A phenylalanine sits at the heart of this site, on a helix of a barstar family protein from Deinococcus pimensis. Together with nearby leucines it forms a greasy patch, bordered by aspartates and arginines. The binder was an antibody Fv. Every structure and every outcome described here was computed, and none was measured.

Target sequence: MNFKVIIVDCSGVTSEDEFWEAYVRDVNSPHPGFGRNFDAFADSLLGGPGAPVANEVRFVGTASLEALRQGRFLALLKDLAHDAPDTRITFE

Starting heavy (VH) and light (VL) chains: VH: QVQLKQSGPGLVQPSQSLSITCTVSGFFLEDHSVHWVRQSPGKGLEWLGVIEDNGDISYNTPFTSRLSINKDNSKSQVFFKMNSLQSNDTAIYYCARRPVVRHGAFDYWGQGTLVTVSA VL: DILLTQSPVILSVSPGERVSFSCRASQSVSYYLHWYQQRTNGSPRLLIKYASILASGIPSRFSGSGSGTDFTLSINSVESEDIADYYCQQGYQYPVTFGAGTKLELK

The two are predicted to dock like this:
């Protein structure tokens, strides 16, 4: 059984919309039903639509996100990711 | 460390208004909703309303005509006002935070404000 | 409005015993069901979120299960500090609603 890691490359992101585009691109979950917001993200980690098919999701290049909400966007992502019961979520 | 600190009166005459200020720290009101819940012996825990991160407001139906919730993001304060109090409004009033997601739990609560409406 | 019915009204147990609290919703709330502890003179304290996820700082003797309409909170070995009222709350839709509570007391 292979350990699967999805890399979400956040480098170059300058807006929240661009972040959600990068997430959808890299998680490879292009479902029209994914809401591209915190609610959809949290639901997907609990098994809802767009759930990552991986043991780990690794966000890299997260320095780009520090401009979003003066750093709070990344903090909120980390808070929600902490609650993921089945997927390890890391931030680099 | 997230905190919600409540102020406001403890003893209120019938027909008067109740005002409570919930001052928050450790988070920004632009990122989280703040809800108001009261607790009484007769009705238990009762949700009164919410002010959302974006400023949208929803009231529980029985209170729409006499409840007003507002906030000042820059002061980290949420303001609760309820008019025309009667004895059955005697309760402990709480402000509580919900995380950024709408289905989330109330993860932090204020200390409560005991409001007694004299007979 | 979604009604939450908690049972029993009172649980009376000895220290070290396992206890279970029931919450039943009048319609499905998916897993958006949360549990709170309230000690005398205290504010509600989040124990379990999303039916089964332990809140930060909550001892592992607490656990939750269920989805849809039937939910259970369990304490696998009751301690004296667990004397409190326990409430369920649905976060599925407005208006937010709570159960009437279950009081835990020690024999």

Numbering runs sequentially along each chain, without an antibody scheme. In the starting model, heavy V100 and V101 lay against that phenylalanine, target F38, and against target L80. Heavy D31 paired with target R69 and R72, heavy R102 with target D39, and light K49 with target D83. Each mutant was built on and compared with the working design, meaning the best one so far.

## Mutant 1: the CDR-L1 tyrosines

Light Y31F and Y32R together left predicted binding about the same. Light F31 rested on target L46 as the tyrosine had, so the hydroxyl appeared dispensable. Light R32 traded a hydrogen bond to target D43 for a salt bridge. Arginine suits a carboxylate, but charged groups are costly to pull out of water, which may explain why nothing was gained. The starting design was kept.

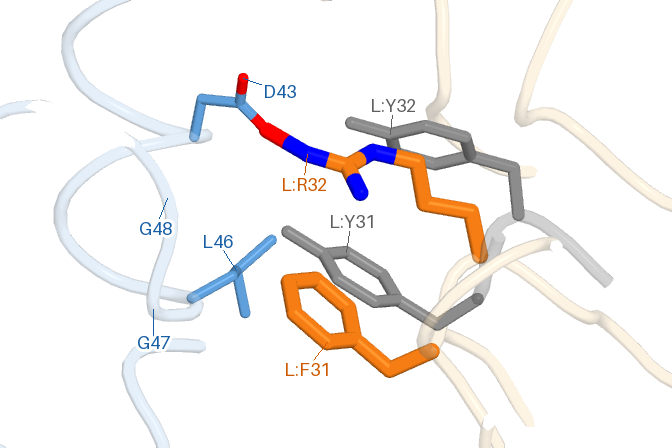
Light Y31F and Y32R near target D43 and L46, with old side chains gray, new ones orange and target residues blue. The close-ups each come from a single predicted structure, whose polar contacts are dashed; some don't hold up in repeat predictions, and the text doesn't count them.

## Mutant 2: aromatics in both chains

Heavy F28W, heavy D31Y and light Y50W produced a large predicted loss. Heavy F28 had leaned on target R72 and light Y50 on target L46, while heavy D31 had formed salt bridges with target R69 and R72 and touched L76. The mutant could not be placed reliably, so its new contacts were unknown. Removing the charge that matched the arginines was a plausible cause, as was crowding by the tryptophans.

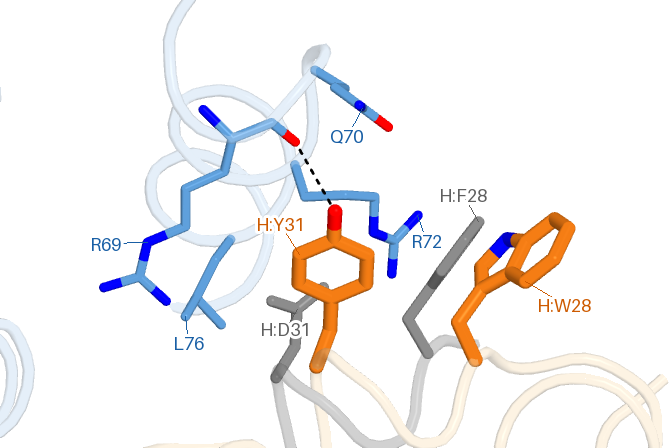
Heavy D31Y and F28W with target R69, R72 and L76.

## Mutant 3: CDR-H3 and the light framework

With heavy V101I, heavy H103N and light K49H, the result was a large predicted loss. Heavy V101 had nestled among target F38, D39, A42 and L80, where isoleucine might have been too long. Heavy H103 had only grazed target D43. Histidine, shorter than lysine and mostly neutral, would poorly replace the salt bridge from light K49 to target D83. No dependable pose emerged to separate these explanations.

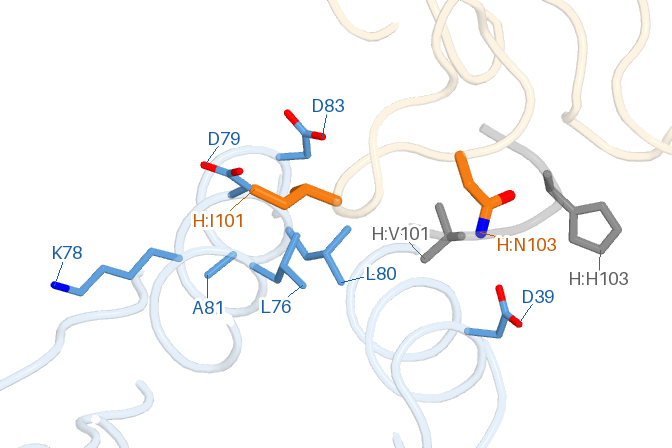
Heavy V101I and H103N laid onto the earlier design's pose, near target D39, L76, L80 and D83.

## Mutant 4: CDR-H1, CDR-H3 and CDR-L3

Heavy H32Y, heavy R102K and light Q93S made no appreciable difference to predicted binding. Heavy Y32 settled against target L76, which the histidine had merely brushed. Heavy K102 lost the salt bridge to target D39 but still lay against it and kept the backbone hydrogen bond. Light position 93 had no lasting contact either way. The salt bridge may have been expendable, or the added packing may have offset its removal. None of these replacements was kept.

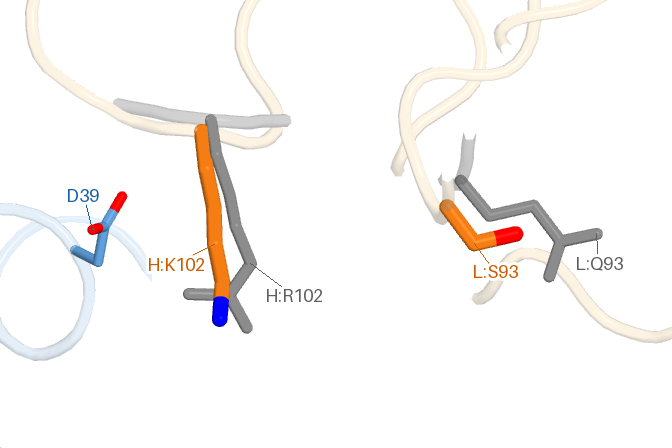
Heavy R102K and light Q93S, with target D39.

## Mutant 5: threonine and phenylalanine

Predicted binding held level with heavy V101T and light Y31F. Threonine has nearly the shape of valine, with a hydroxyl in place of one methyl, and it stayed against target F38, D39 and L80 while losing A42. Light F31 no longer held target L46, suggesting that this contact mattered little. The working design was unchanged.

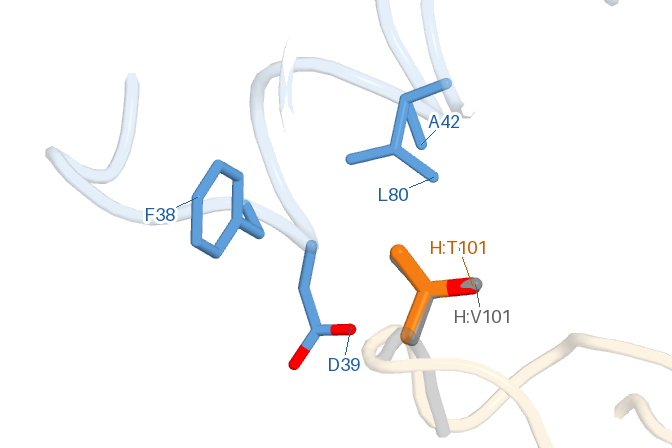
Heavy V101T among target F38, D39, A42 and L80.

## Mutant 6: heavy 31, light 31 and light 49

A large predicted loss followed heavy D31Y, light Y31V and light K49N, and the model gave no trustworthy complex. The replacements removed the charges facing target R69 and R72 at one end of the site and target D83 at the other. That seemed a likelier cause than shrinking light Y31, whose hold on target L46 had already looked optional.

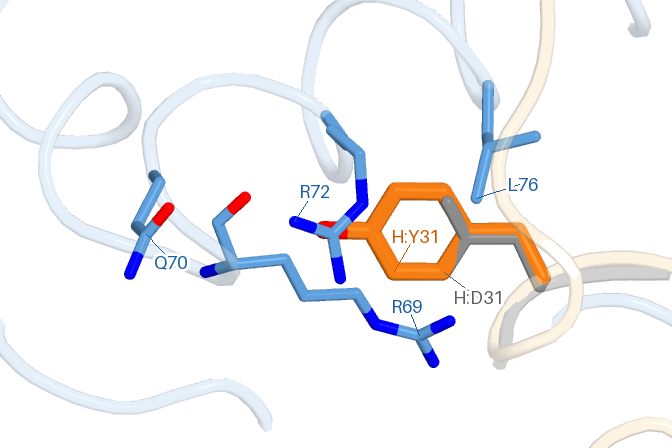
Heavy D31Y laid onto the earlier design's pose, beside target R69, R72 and L76.

## Mutant 7: methionine, serine, aspartate and leucine

Combining heavy D31M, V100S and H103D with light I53L gave a large predicted loss. The docking became too uncertain to read new contacts. Methionine could not reproduce the salt bridges of heavy D31, and serine offered less nonpolar surface than heavy V100 had presented to target F38 and L80. Heavy D103 may also have put like charge near target D43. Light I53 had only skimmed target L46 and D83.

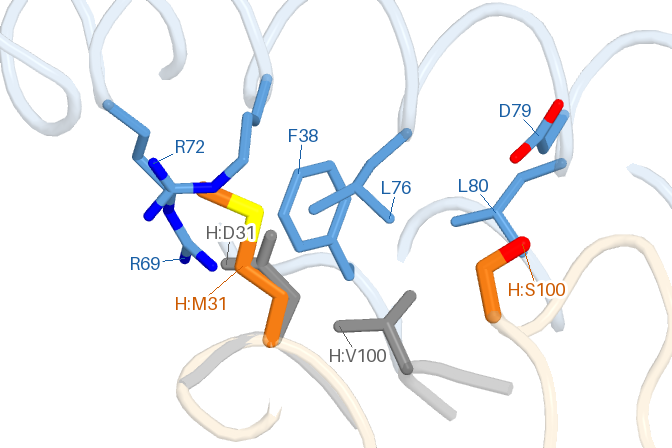
Heavy D31M and V100S laid onto the earlier design's pose, with target F38, R69, R72, L76 and L80.

## Mutant 8: histidine, threonine, lysine and leucine

Heavy F28H and V101T, with light Y31K and I53L, yielded a predicted gain. Heavy H28 kept a ring against target R72, and heavy T101 retained the valine's contacts with target F38, D39, A42 and L80. Light K31 let go of target L46, while light L53 packed against target D83, which isoleucine had hardly reached. Leucine's different branching may have improved the fit, but no replacement could be credited alone. This became the working design.

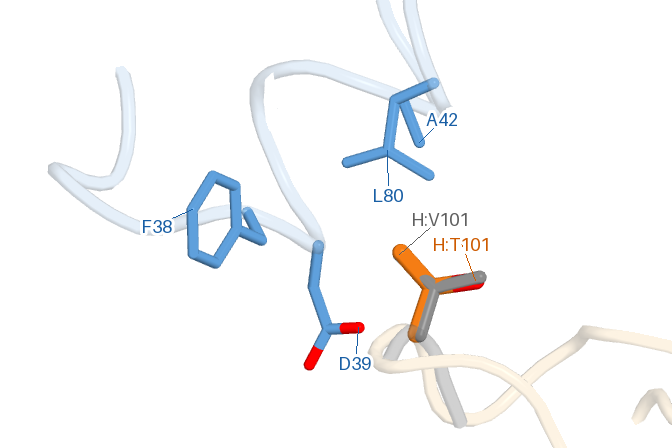
Heavy V101T with target F38, D39, A42 and L80.

## Mutant 9: heavy 31 and the light-chain face

The set of heavy D31V and light Y32H, K49N and L53F brought a large predicted loss. No credible pose remained. The old side chains had supplied salt bridges to target R69, R72 and D83, a hydrogen bond to target D43 and packing on D83. Valine and asparagine could not restore the charge pairs, though the histidine or bulkier phenylalanine might also have contributed.

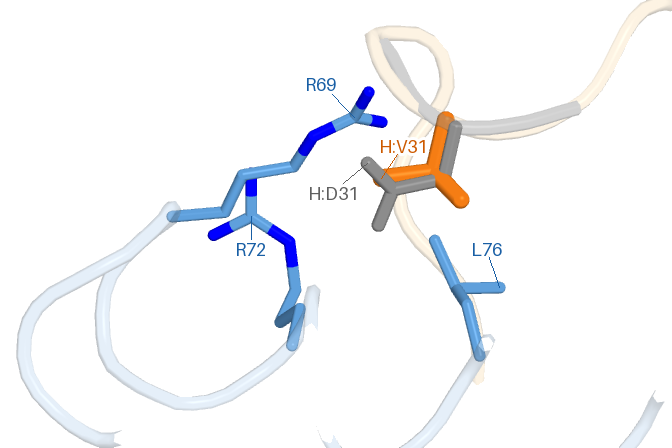
Heavy D31V laid onto the earlier design's pose, near target R69, R72 and L76.

## Mutant 10: heavy 30, heavy 102 and light 50

Heavy E30N, heavy R102L and light Y50K led to a large predicted loss. Heavy L102 kept the backbone hydrogen bond to target D39 but gave up the salt bridge and packing. Light K50 only brushed target A42 and L46, a poor substitute for a ring lying on that leucine. Heavy position 30 remained marginal, losing a faint touch on target R69. The binder shifted, and heavy T101 came away from target A42. Since mutant 4 had tolerated losing the D39 salt bridge, the lost packing was a reasonable suspect.

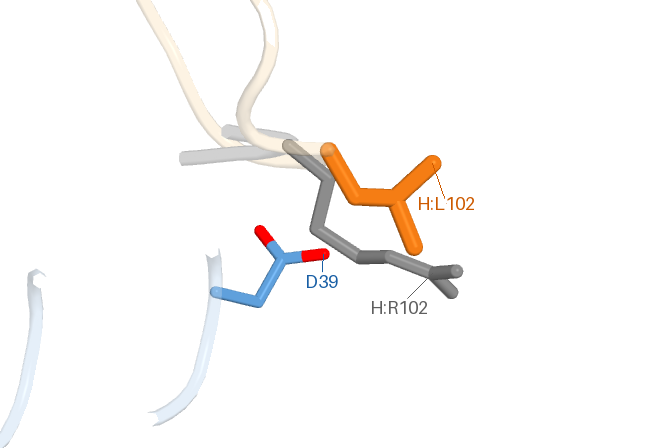
Heavy R102L next to target D39.

## Mutant 11: glutamate and tyrosine

For heavy D31E with light L53Y, the outcome was a large predicted loss. Glutamate preserved the charge facing target R69 and R72 but added a methylene, so the geometry of the aspartate may have mattered. Alternatively, tyrosine may have been too big where light L53 had met target D83. Without a reliable pose, both readings stayed open.

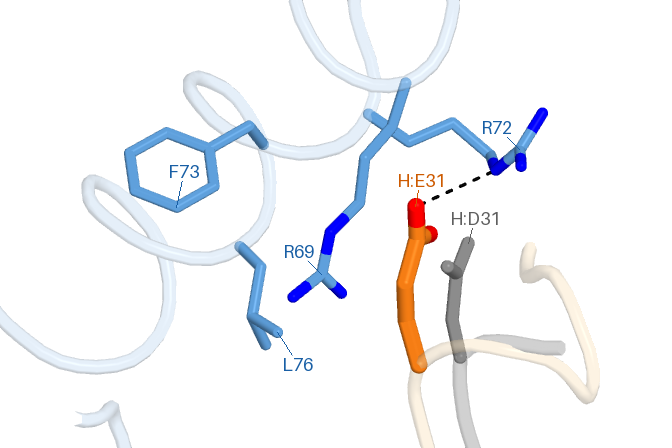
Heavy D31E with target R69, R72, F73 and L76.

## Mutant 12: CDR-H3 and two light tyrosines

Heavy V100A and R102P, joined by light Y32F and Y50L, caused a large predicted loss. The binding mode was unresolved, but each replacement threatened a contact. Alanine would cover less of target F38, L76 and L80 than heavy V100 had. Proline lacks a backbone NH and could have broken the hydrogen bond to target D39. Light F32 had no hydroxyl for target D43, and light L50 no ring for target L46.

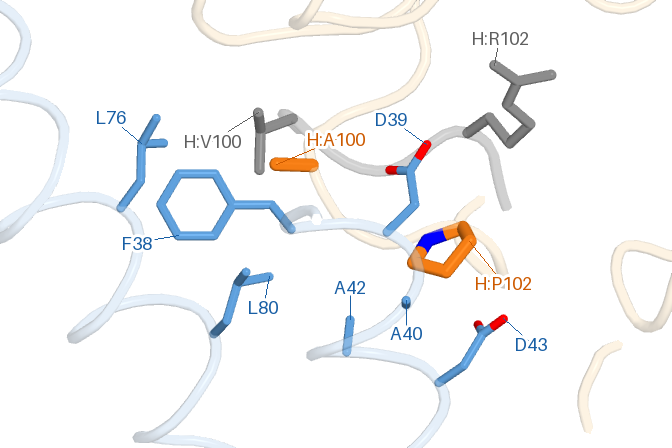
Heavy V100A and R102P near target F38, D39, D43, L76 and L80.

## Mutant 13: alanine, glycine and proline

A predicted gain came from heavy S33A, heavy P99G and light K31P. None of these positions touched the target consistently before or after, so contacts did not explain it. Glycine loosens a backbone and proline restricts it, so the loops may have settled more favorably. All three were carried forward.

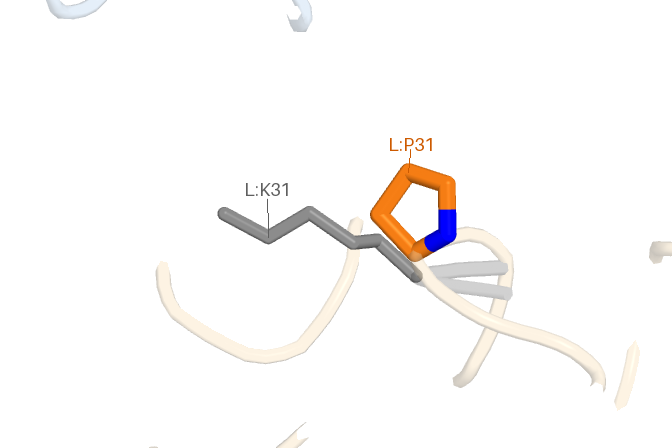
Light K31P, with no target residue close enough to be drawn.

## Mutant 14: heavy 103 and 104

Heavy H103R and G104A delivered a predicted gain. Where histidine had scarcely reached target D43, the longer, positively charged arginine formed a salt bridge. That was the likeliest explanation, although heavy A104, which made no steady contact, could have helped by stiffening the loop. Both entered the working design.

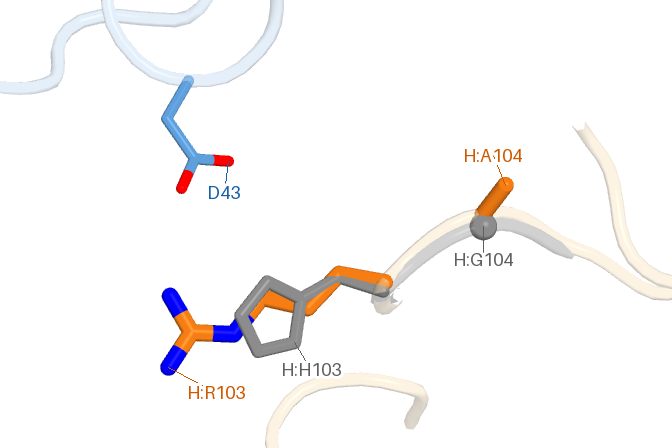
Heavy H103R and G104A beside target D43.

## Mutant 15: CDR-H2 and CDR-L2

Heavy D53S and light S52R left the prediction essentially unchanged. Heavy position 53 stayed clear of the target. Light R52 reached where serine had not, lying on target P85 and pairing with target D86. An exposed salt bridge at the rim may barely repay the cost of ordering a flexible side chain. Neither replacement was adopted.

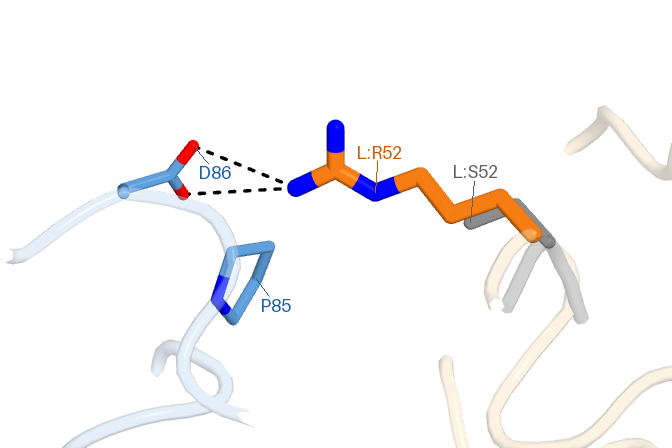
Light S52R with target P85 and D86.

## What the target wants

The best design was mutant 14, with a confidently modelled interface and a large predicted gain over the start. It carried heavy F28H, S33A, P99G, V101T, H103R and G104A, plus light Y31P and I53L.

Final sequences: VH: QVQLKQSGPGLVQPSQSLSITCTVSGFHLEDHAVHWVRQSPGKGLEWLGVIEDNGDISYNTPFTSRLSINKDNSKSQVFFKMNSLQSNDTAIYYCARRGVTRRAAFDYWGQGTLVTVSA VL: DILLTQSPVILSVSPGERVSFSCRASQSVSPYLHWYQQRTNGSPRLLIKYASLLASGIPSRFSGSGSGTDFTLSINSVESEDIADYYCQQGYQYPVTFGAGTKLELK

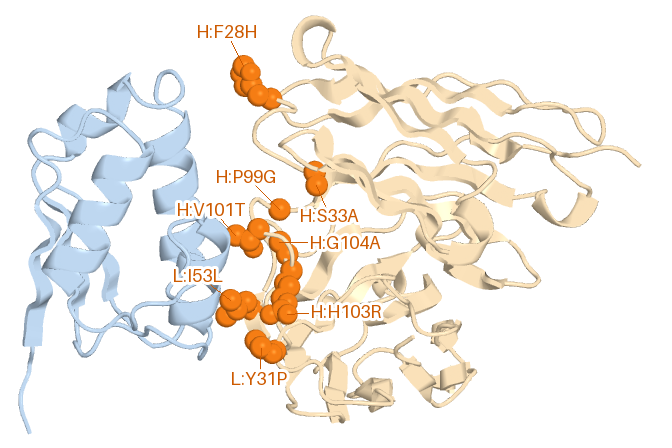
The whole final complex, with the target pale blue, the binder pale orange and side chains that differ from the start as orange spheres.

The predictions favored compact, branched side chains over target F38 and L80: valine at heavy 100, and threonine or valine at heavy 101. They favored aspartate at heavy 31 facing target R69 and R72, with histidine or phenylalanine at heavy 28 against R72. The target's aspartates were best met by a backbone hydrogen bond from heavy R102 to D39, by heavy R103 and light Y32 at D43, and by light K49 and L53 at D83. Light Y50 covered target L46, while light 31 needed no contact.

The predictions argued against replacing heavy D31, light K49 or light Y50, shrinking heavy V100, putting leucine or proline at heavy 102, or placing an aromatic at light 53. Each of these appeared only alongside other replacements, so the individual blame remained an inference.